Mutating a minibinder against a 2'-5' RNA ligase family protein

The starting design is an 82-residue minibinder that rests mainly through its fourth strand and second helix on a 2'-5' RNA ligase family protein from Nakamurella sp. A5-74. All structures and binding outcomes here come from computation, not experiment.

Target sequence: MTVGVVAWPDIELSRAVTAIWRAVADAGCPSLVGTVQIPHLSFVVADSFNGDAVARACGAVPREPIQIDAVTIGVFPGGIVHLGIRPTTALLEEHRRVQAAAAPYLVEPWPYFAPDEWTPHITIAMGLDSDQVSRAVSATLTSLPLSGHLVRGGIEDGDTGHRILLQ

Starting binder: MEVFEDYKDLDDPKGEVEVNGNVAKVYVFPNKKDPGSYIALIVLYDKDDPDDPIYAPAFYKDKEEAERYVDQYVELFEKEYG

This is the structural model for those sequences.
């Protein structure tokens, strides 16, 4: 039960991430391939928020295409493997803008997305045990580095894939 | 985590757009596993690997909302890649 303000990479980078999701499945790990999930970077995650109000406050996300570079592999608590995105000035400035715009409307915002707490990332796999984490990292290593642009954004329900496009 | 078998027999797409060799096809159809709900499906074909499309399903309770989403997607696809 989560709602996010997210941006989606261009088609080429999205395909590269999906290929990693398939490699993770082939390694015997839970994978996002075949689910409602599509490759994305989250600027905001909360238990809920008023979608219309957030959409009006944020406008287009990103405001302009943002180049991103996936340069590391990381592991968050809870067995979450991700691509680490280089925290460029443009990316961090857009994050602060979106967070400030959405903040009045968030219900139970997730703390790892707050300003100064944010590690920019694209999720590879979730809910892994320690053996699976090792396999997912190994399956991902040969794909890095990756580059592309965040070109579109929206409000996304993490359970259903319900999406509202932001303009 | 299931592969979406229902995508094998899709009717004609509700919309289709091509920009610089990249294609989006969009569909809205009833969700057989949850009667009364709908799947909004976007299928993306990369010019360099057209045989390996990306499938992006989303579940909606309202058919008209699902249709608006996919129509908006087509407009944004043209804008973002045109």
């Amino acid at each position: 039960m989560t709602v996010g303000v997210v941006a989606w990479p261009d088609i080429e980078l999205s395909r590269a991430v999906t290929a990693i999701w398939r490699a993770v499945a082939d390694a015997g790990c839970p994978s996002l391939v075949g689910t409602v999930q599509i490759p994305h970077l989250s600027f905001v995650v909360a238990d809920s928020f008023n979608g219309d109000a957030v959409a009006r406050a944020c406008g287009a996300v990103p405001r302009e295409p943002i180049q991103i570079d996936a340069v590391t592999i990381g592991v968050f608590p809870g067995g979450i493997v991700h691509l680490g995105i280089r925290p460029t000035t443009a990316l961090l400035e857009e994050h602060r803008r979106v967070q400030a715009a959405a903040a009045p409307y968030l219900v139970e915002p997730w703390p790892y997305f707050a300003p100064d707490e944010w590690t920019p990332h694209i999720t590879i796999a979730m809910g892994l045990d320690s053996d699976q984490v090792s396999r997912a990292v190994s399956a991902t290593l040969t794909s890095l580095p990756l580059s592309g642009h965040l070109v579109r954004g929206g409000i996304e329900d993490g359970d259903t894939g319900h999406r509202i496009l932001l303009q | 985590m299931e592969v979406f078998e229902d995508y094998k027999d899709l009717d004609d797409p509700k919309g289709e757009v091509e920009v610089n060799g990249n294609v989006a096809k969009v569909y809205v159809f009833p969700n057989k596993k949850d009667p009364g709900s709908y799947i909004a499906l976007i299928v993306l074909y990369d010019k360099d690997d057209p045989d390996d499309p990306i499938y992006a399903p989303a579940f909606y309770k309202d058919k008209e909302e699902a249709e608006r989403y996919v129509d908006q997607y087509v407009e944004l696809f043209e804008k973002e890649y045109g």

The binder's strand 4 forms backbone hydrogen bonds with target T160 and R163, its helix 2 covers target H162, L165, R152 and I11, and an acidic binder loop pairs with target R15 and R22. Each trial mutates the parent sequence, meaning the best binder so far.

Trial 1. P57→F replaces a strand 4 proline touching target V36 and R163, and Y81→Q a helix 2 tyrosine hydrogen-bonded to target I11 and R152. Does this improve binding? Prediction: No, it is a large regression. No reliable pose emerges, so neither mutation can be singled out.

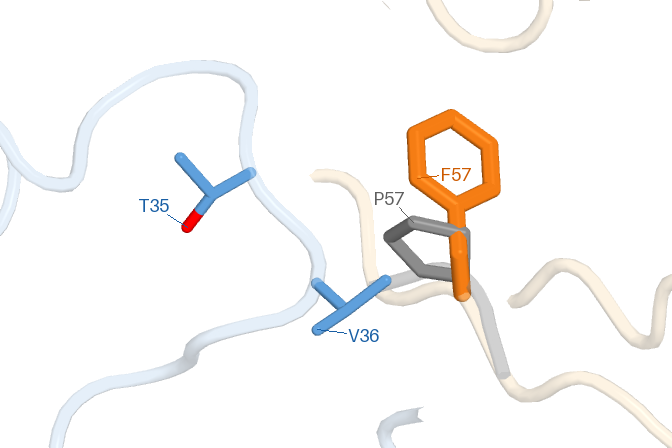
P57→F overlaid on the parent pose near target T35 and V36, with the old side chain gray, the new one orange and target residues blue. Only one of the repeated predictions is pictured each time, with dashes for its possible hydrogen bonds; some don't hold up in repeat predictions, and the text doesn't count them.

Trial 2. Y69→K and Y81→V replace helix 2 tyrosines, the first lying against target R163 and L165, the second against I11 and R152. Will the target be bound less tightly? Prediction: Yes, much less tightly. The binder cannot be placed with confidence, perhaps because two broad aromatic surfaces disappear together.

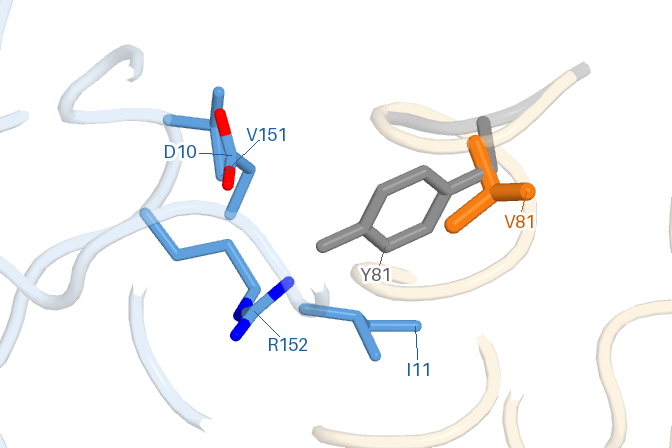
Y81→V overlaid on the parent pose near target D10, I11, V151 and R152.

Trial 3. D49→E lengthens a loop residue salt-bridged to target R15, while P57→A removes the ring beside target V36. Does the variant gain or lose affinity? Prediction: It loses a great deal. Its position is too uncertain for contacts to explain why.

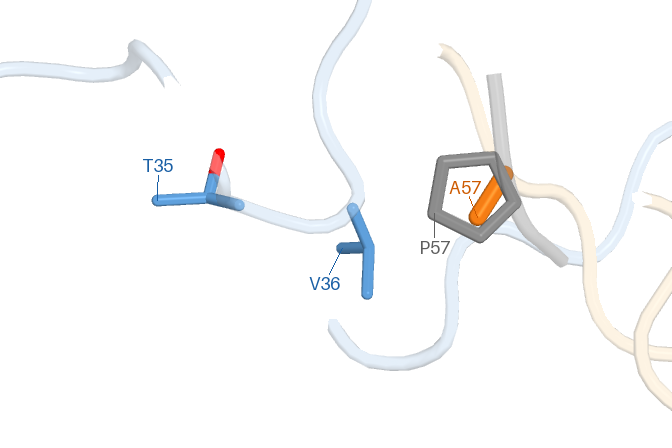
P57→A beside target T35 and V36.

Trial 4. F4→Q makes a helix 1 residue touching target G34 polar. Would it hurt the binder's grip? Prediction: No, binding should hold steady. Glutamine still reaches G34, suggesting that this contact does not need an aromatic ring.

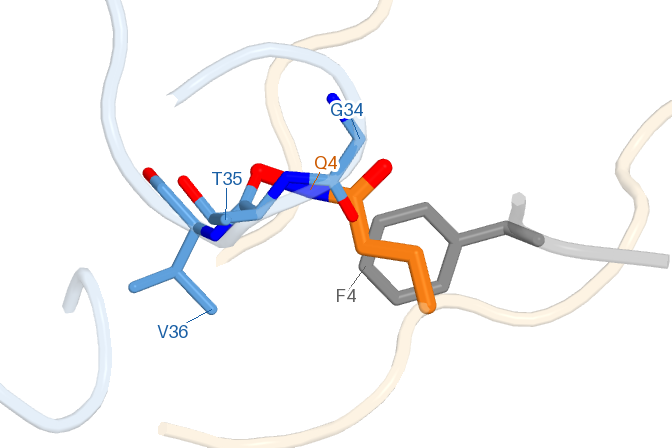
F4→Q beside target G34, T35 and V36.

Trial 5. In strand 4, I54→N alters a contact with target S14 and R15, and P57→Y one with target V36. What does this do to the interaction? Prediction: It loosens it greatly, leaving no dependable pose. Every variant lacking P57 has fared badly, so its rigid backbone may matter, though another mutation always accompanies its loss.

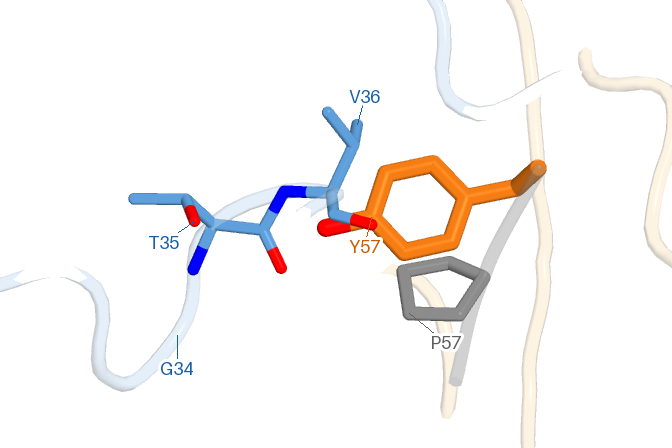
P57→Y beside target G34, T35 and V36.

Trial 6. Y73→F removes the hydroxyl from a helix 2 ring resting on target L165. Is this an improvement in binding? Prediction: Yes, a large one, and the variant becomes the parent sequence. F73 now lies against target R152, while binder L44 gains contact with target I11 and binder D52 switches its salt bridge from target R22 to R15. Shedding a hydroxyl that is costly to bury may let the interface settle better.

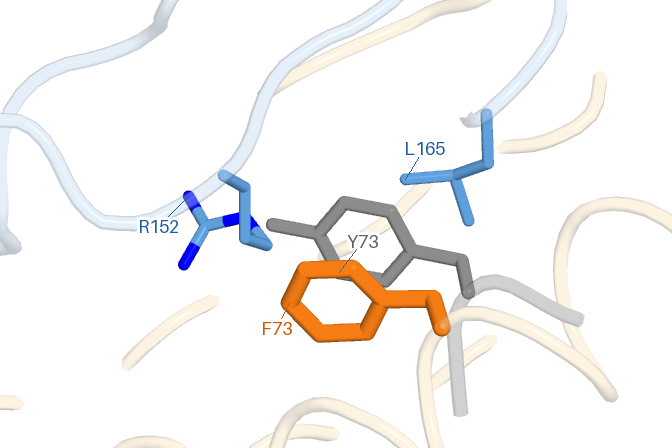
Y73→F with target R152 and L165.

Trial 7. A58→S adds a hydroxyl in strand 4, against target R163. Will the target be held less tightly? Prediction: No, about equally tightly, and the mutation is not kept. Serine hydrogen-bonds to R163, but that may only repay the cost of taking its hydroxyl out of water.

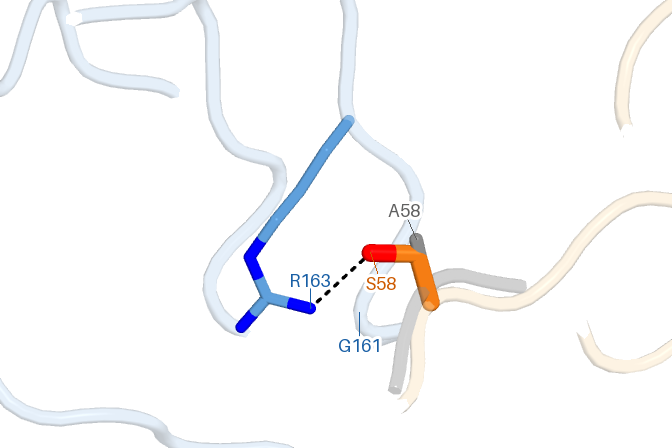
A58→S with target G161 and R163.

Trial 8. D46→L in the loop and E80→V in helix 2 replace acids paired with target R15 and R152, respectively. Is affinity gained or lost? Prediction: Much is lost. The pose shifts, with L46 touching target I11 and R15, and V80 touching target W8 and R152. Nonpolar contact apparently cannot make up for the missing salt bridges.

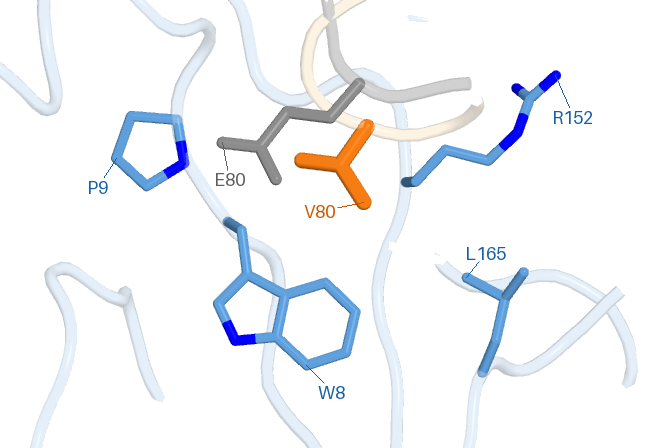
E80→V near target W8, P9, R152 and L165, with the old binder overlaid on the new pose.

Trial 9. N22→Y enlarges a strand 2 residue beside target I11, and I54→V trims the side chain against target S14 and R15. Would the grip suffer? Prediction: No, it should stay about the same, and neither mutation is retained. Y22 adds a hydrogen bond to target E12, possibly offset by lost packing in the binder's acidic loop.

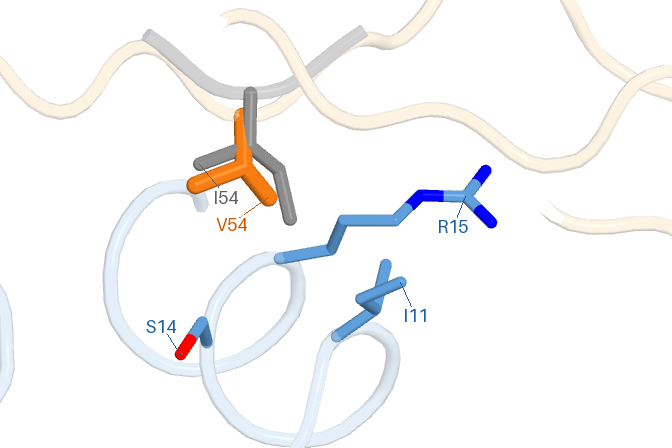
I54→V with target I11, S14 and R15.

Trial 10. I54→V now comes alone, again facing target S14 and R15. What happens to the interaction? Prediction: Nothing notable, so the parent sequence stays. Valine preserves both contacts, suggesting that isoleucine's extra carbon contributes little.

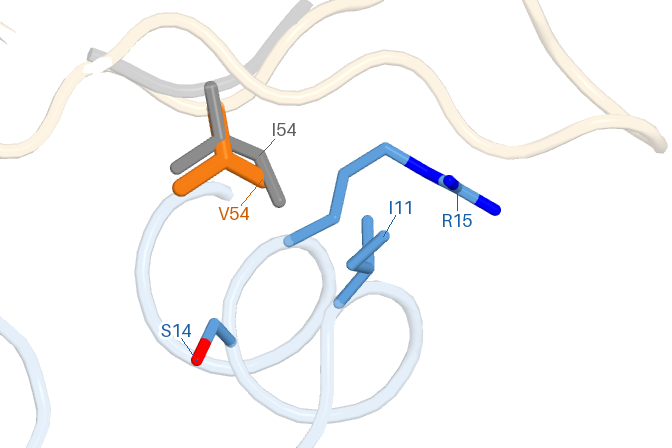
I54→V beside target I11, S14 and R15.

Trial 11. E65→L replaces a helix 2 glutamate hydrogen-bonded to target H162. Does binding improve? Prediction: No, it regresses sharply. Leucine finds no lasting partner, and binder F59 loses its packing against target T160. The likely cause is that a hydrocarbon side chain cannot hydrogen-bond to histidine.

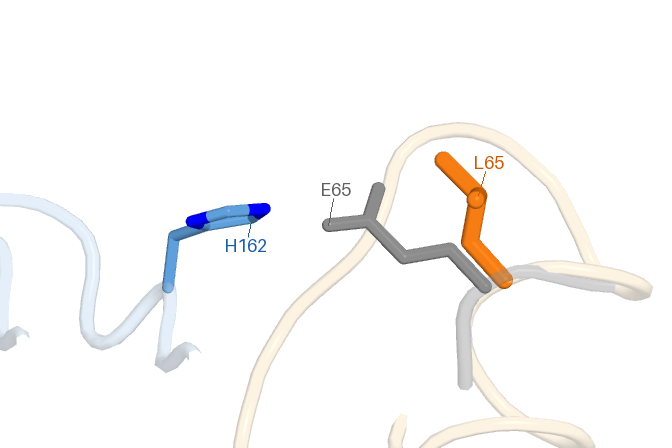
E65→L with target H162.

Trial 12. V3→L lengthens a helix 1 side chain touching target G34. Will binding be less tight? Prediction: No, about as tight, and the parent sequence stands. Leucine reaches target T35 as well as G34, but this extra contact seems to be worth little.

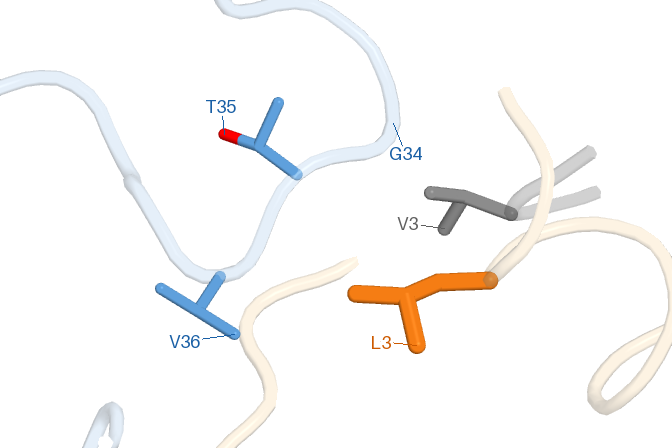
V3→L with target G34, T35 and V36.

Trial 13. M1→Q changes the binder's first residue, which has no stable target contact, and Y69→K replaces the ring on target R163 and L165. Does affinity rise or fall? Prediction: It falls steeply, and no trustworthy pose remains. Y69→K, shared with trial 2, is the likelier cause because it puts positive charge near an arginine, but neither trial isolates it.

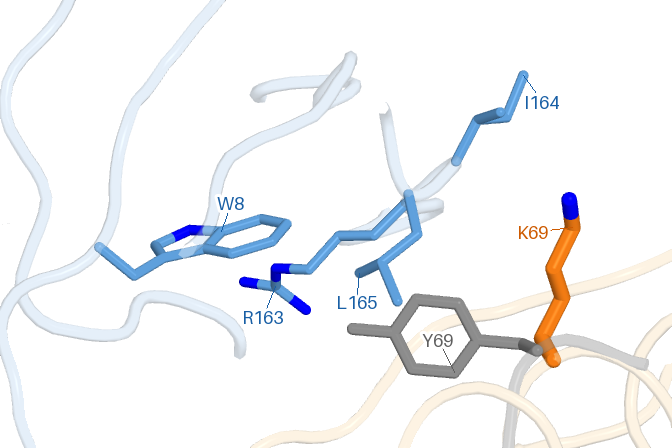
Y69→K with target W8, R163, I164 and L165.

Trial 14. A56→E and A58→S replace strand 4 alanines touching target I38 and R163, respectively. Would they weaken the grip? Prediction: No, they would improve it, and both enter the parent sequence. E56 keeps the I38 contact and takes over the salt bridge to target R152 from binder E80, while S58 hydrogen-bonds to R163. Since A58→S alone is neutral, the glutamate probably supplies the gain, perhaps with the serine's help.

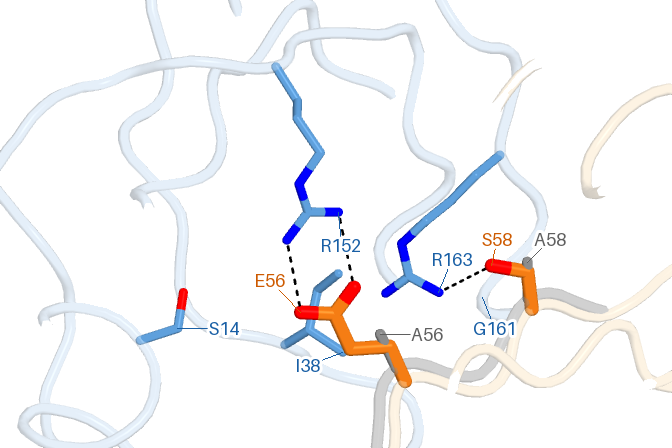
A56→E and A58→S with target S14, I38, R152, G161 and R163.

Trial 15. V3→Y puts a ring where valine meets target G34, and I54→V shortens a residue now touching target I11, S14 and R15. What does the pair do to the interaction? Prediction: It tightens it, and both are carried forward. Y3 makes a backbone-to-backbone hydrogen bond with G34, binder F4 settles against target V33 and G34, and V54 retains S14 and R15. Because I54→V is neutral in an earlier parent, better seating of helix 1 is the likelier explanation.

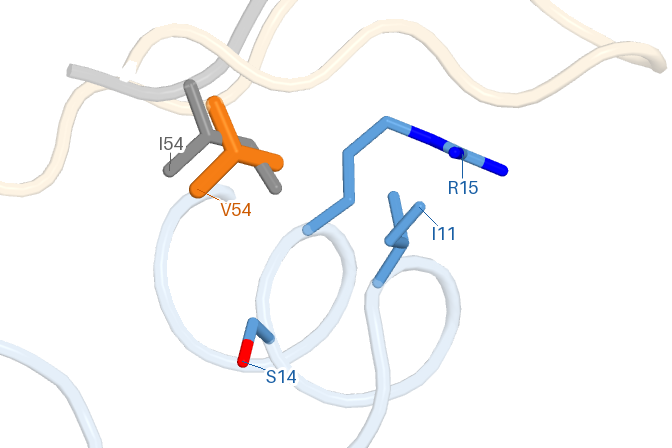
I54→V near target I11, S14 and R15.

Trial 16. Y45→V shrinks a strand 3 residue grazing target I11, and Y69→L replaces the ring spanning target R163, I164 and L165. Is binding improved? Prediction: No, it regresses. V45 still grazes I11, but L69 keeps only L165, and binder Y3 loses its bond to target G34. Reduced coverage at position 69 plausibly contributes.

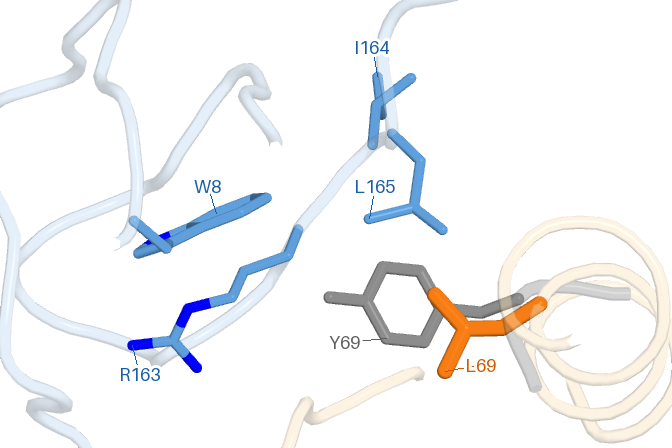
Y69→L with target W8, R163, I164 and L165.

Trial 17. D46→L removes a loop acid paired with target R15 but close to target E12, and Y55→D replaces a strand 4 residue that brushes target I38. Will the target be bound less tightly? Prediction: Yes, less tightly. L46 touches target I11, E12 and R15, D55 has no lasting contact, and binder Y3 again loses its backbone bond. Losing the salt bridge may outweigh any relief from repulsion by E12, although D55 could share the blame.

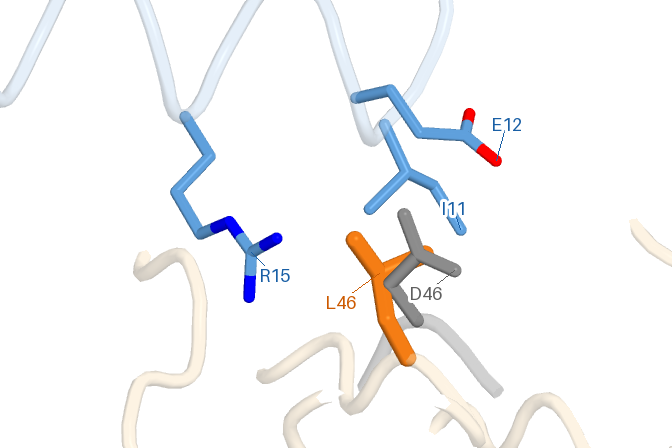
D46→L with target I11, E12 and R15.

The best design overall comes from trial 15. It carries V3→Y, I54→V, A56→E, A58→S and Y73→F, has a confidently modelled interface, and is predicted to bind far better than the starting design.

Final binder: MEYFEDYKDLDDPKGEVEVNGNVAKVYVFPNKKDPGSYIALIVLYDKDDPDDPVYEPSFYKDKEEAERYVDQFVELFEKEYG

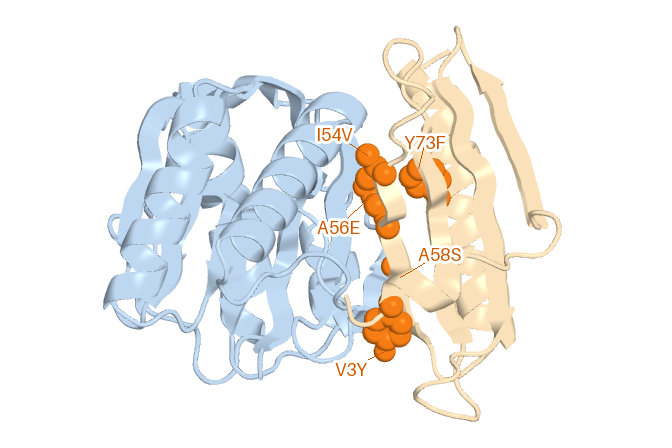
The final complex, with the target pale blue, the binder pale orange and side chains that differ from the start as orange spheres.

The predictions favor a binder that lays strand 4 along target G161 to R163 and surrounds that segment with aromatic rings at binder positions 59, 60 and 69. The clearest single-position preferences are phenylalanine over tyrosine at 73, against target R152, and glutamate over leucine at 65, facing target H162. Paired mutations suggest keeping binder acids at 46 and 56 for target R15 and R152, proline at 57, and tyrosine at 3 and 69. Binder position 54 accepts isoleucine or valine, and 58 accepts alanine or serine.

The predictions argue against trading partnered acids for nonpolar side chains and, less directly, against replacing binder P57, Y69 or Y81. An added contact or hydrogen bond does not by itself ensure tighter predicted binding.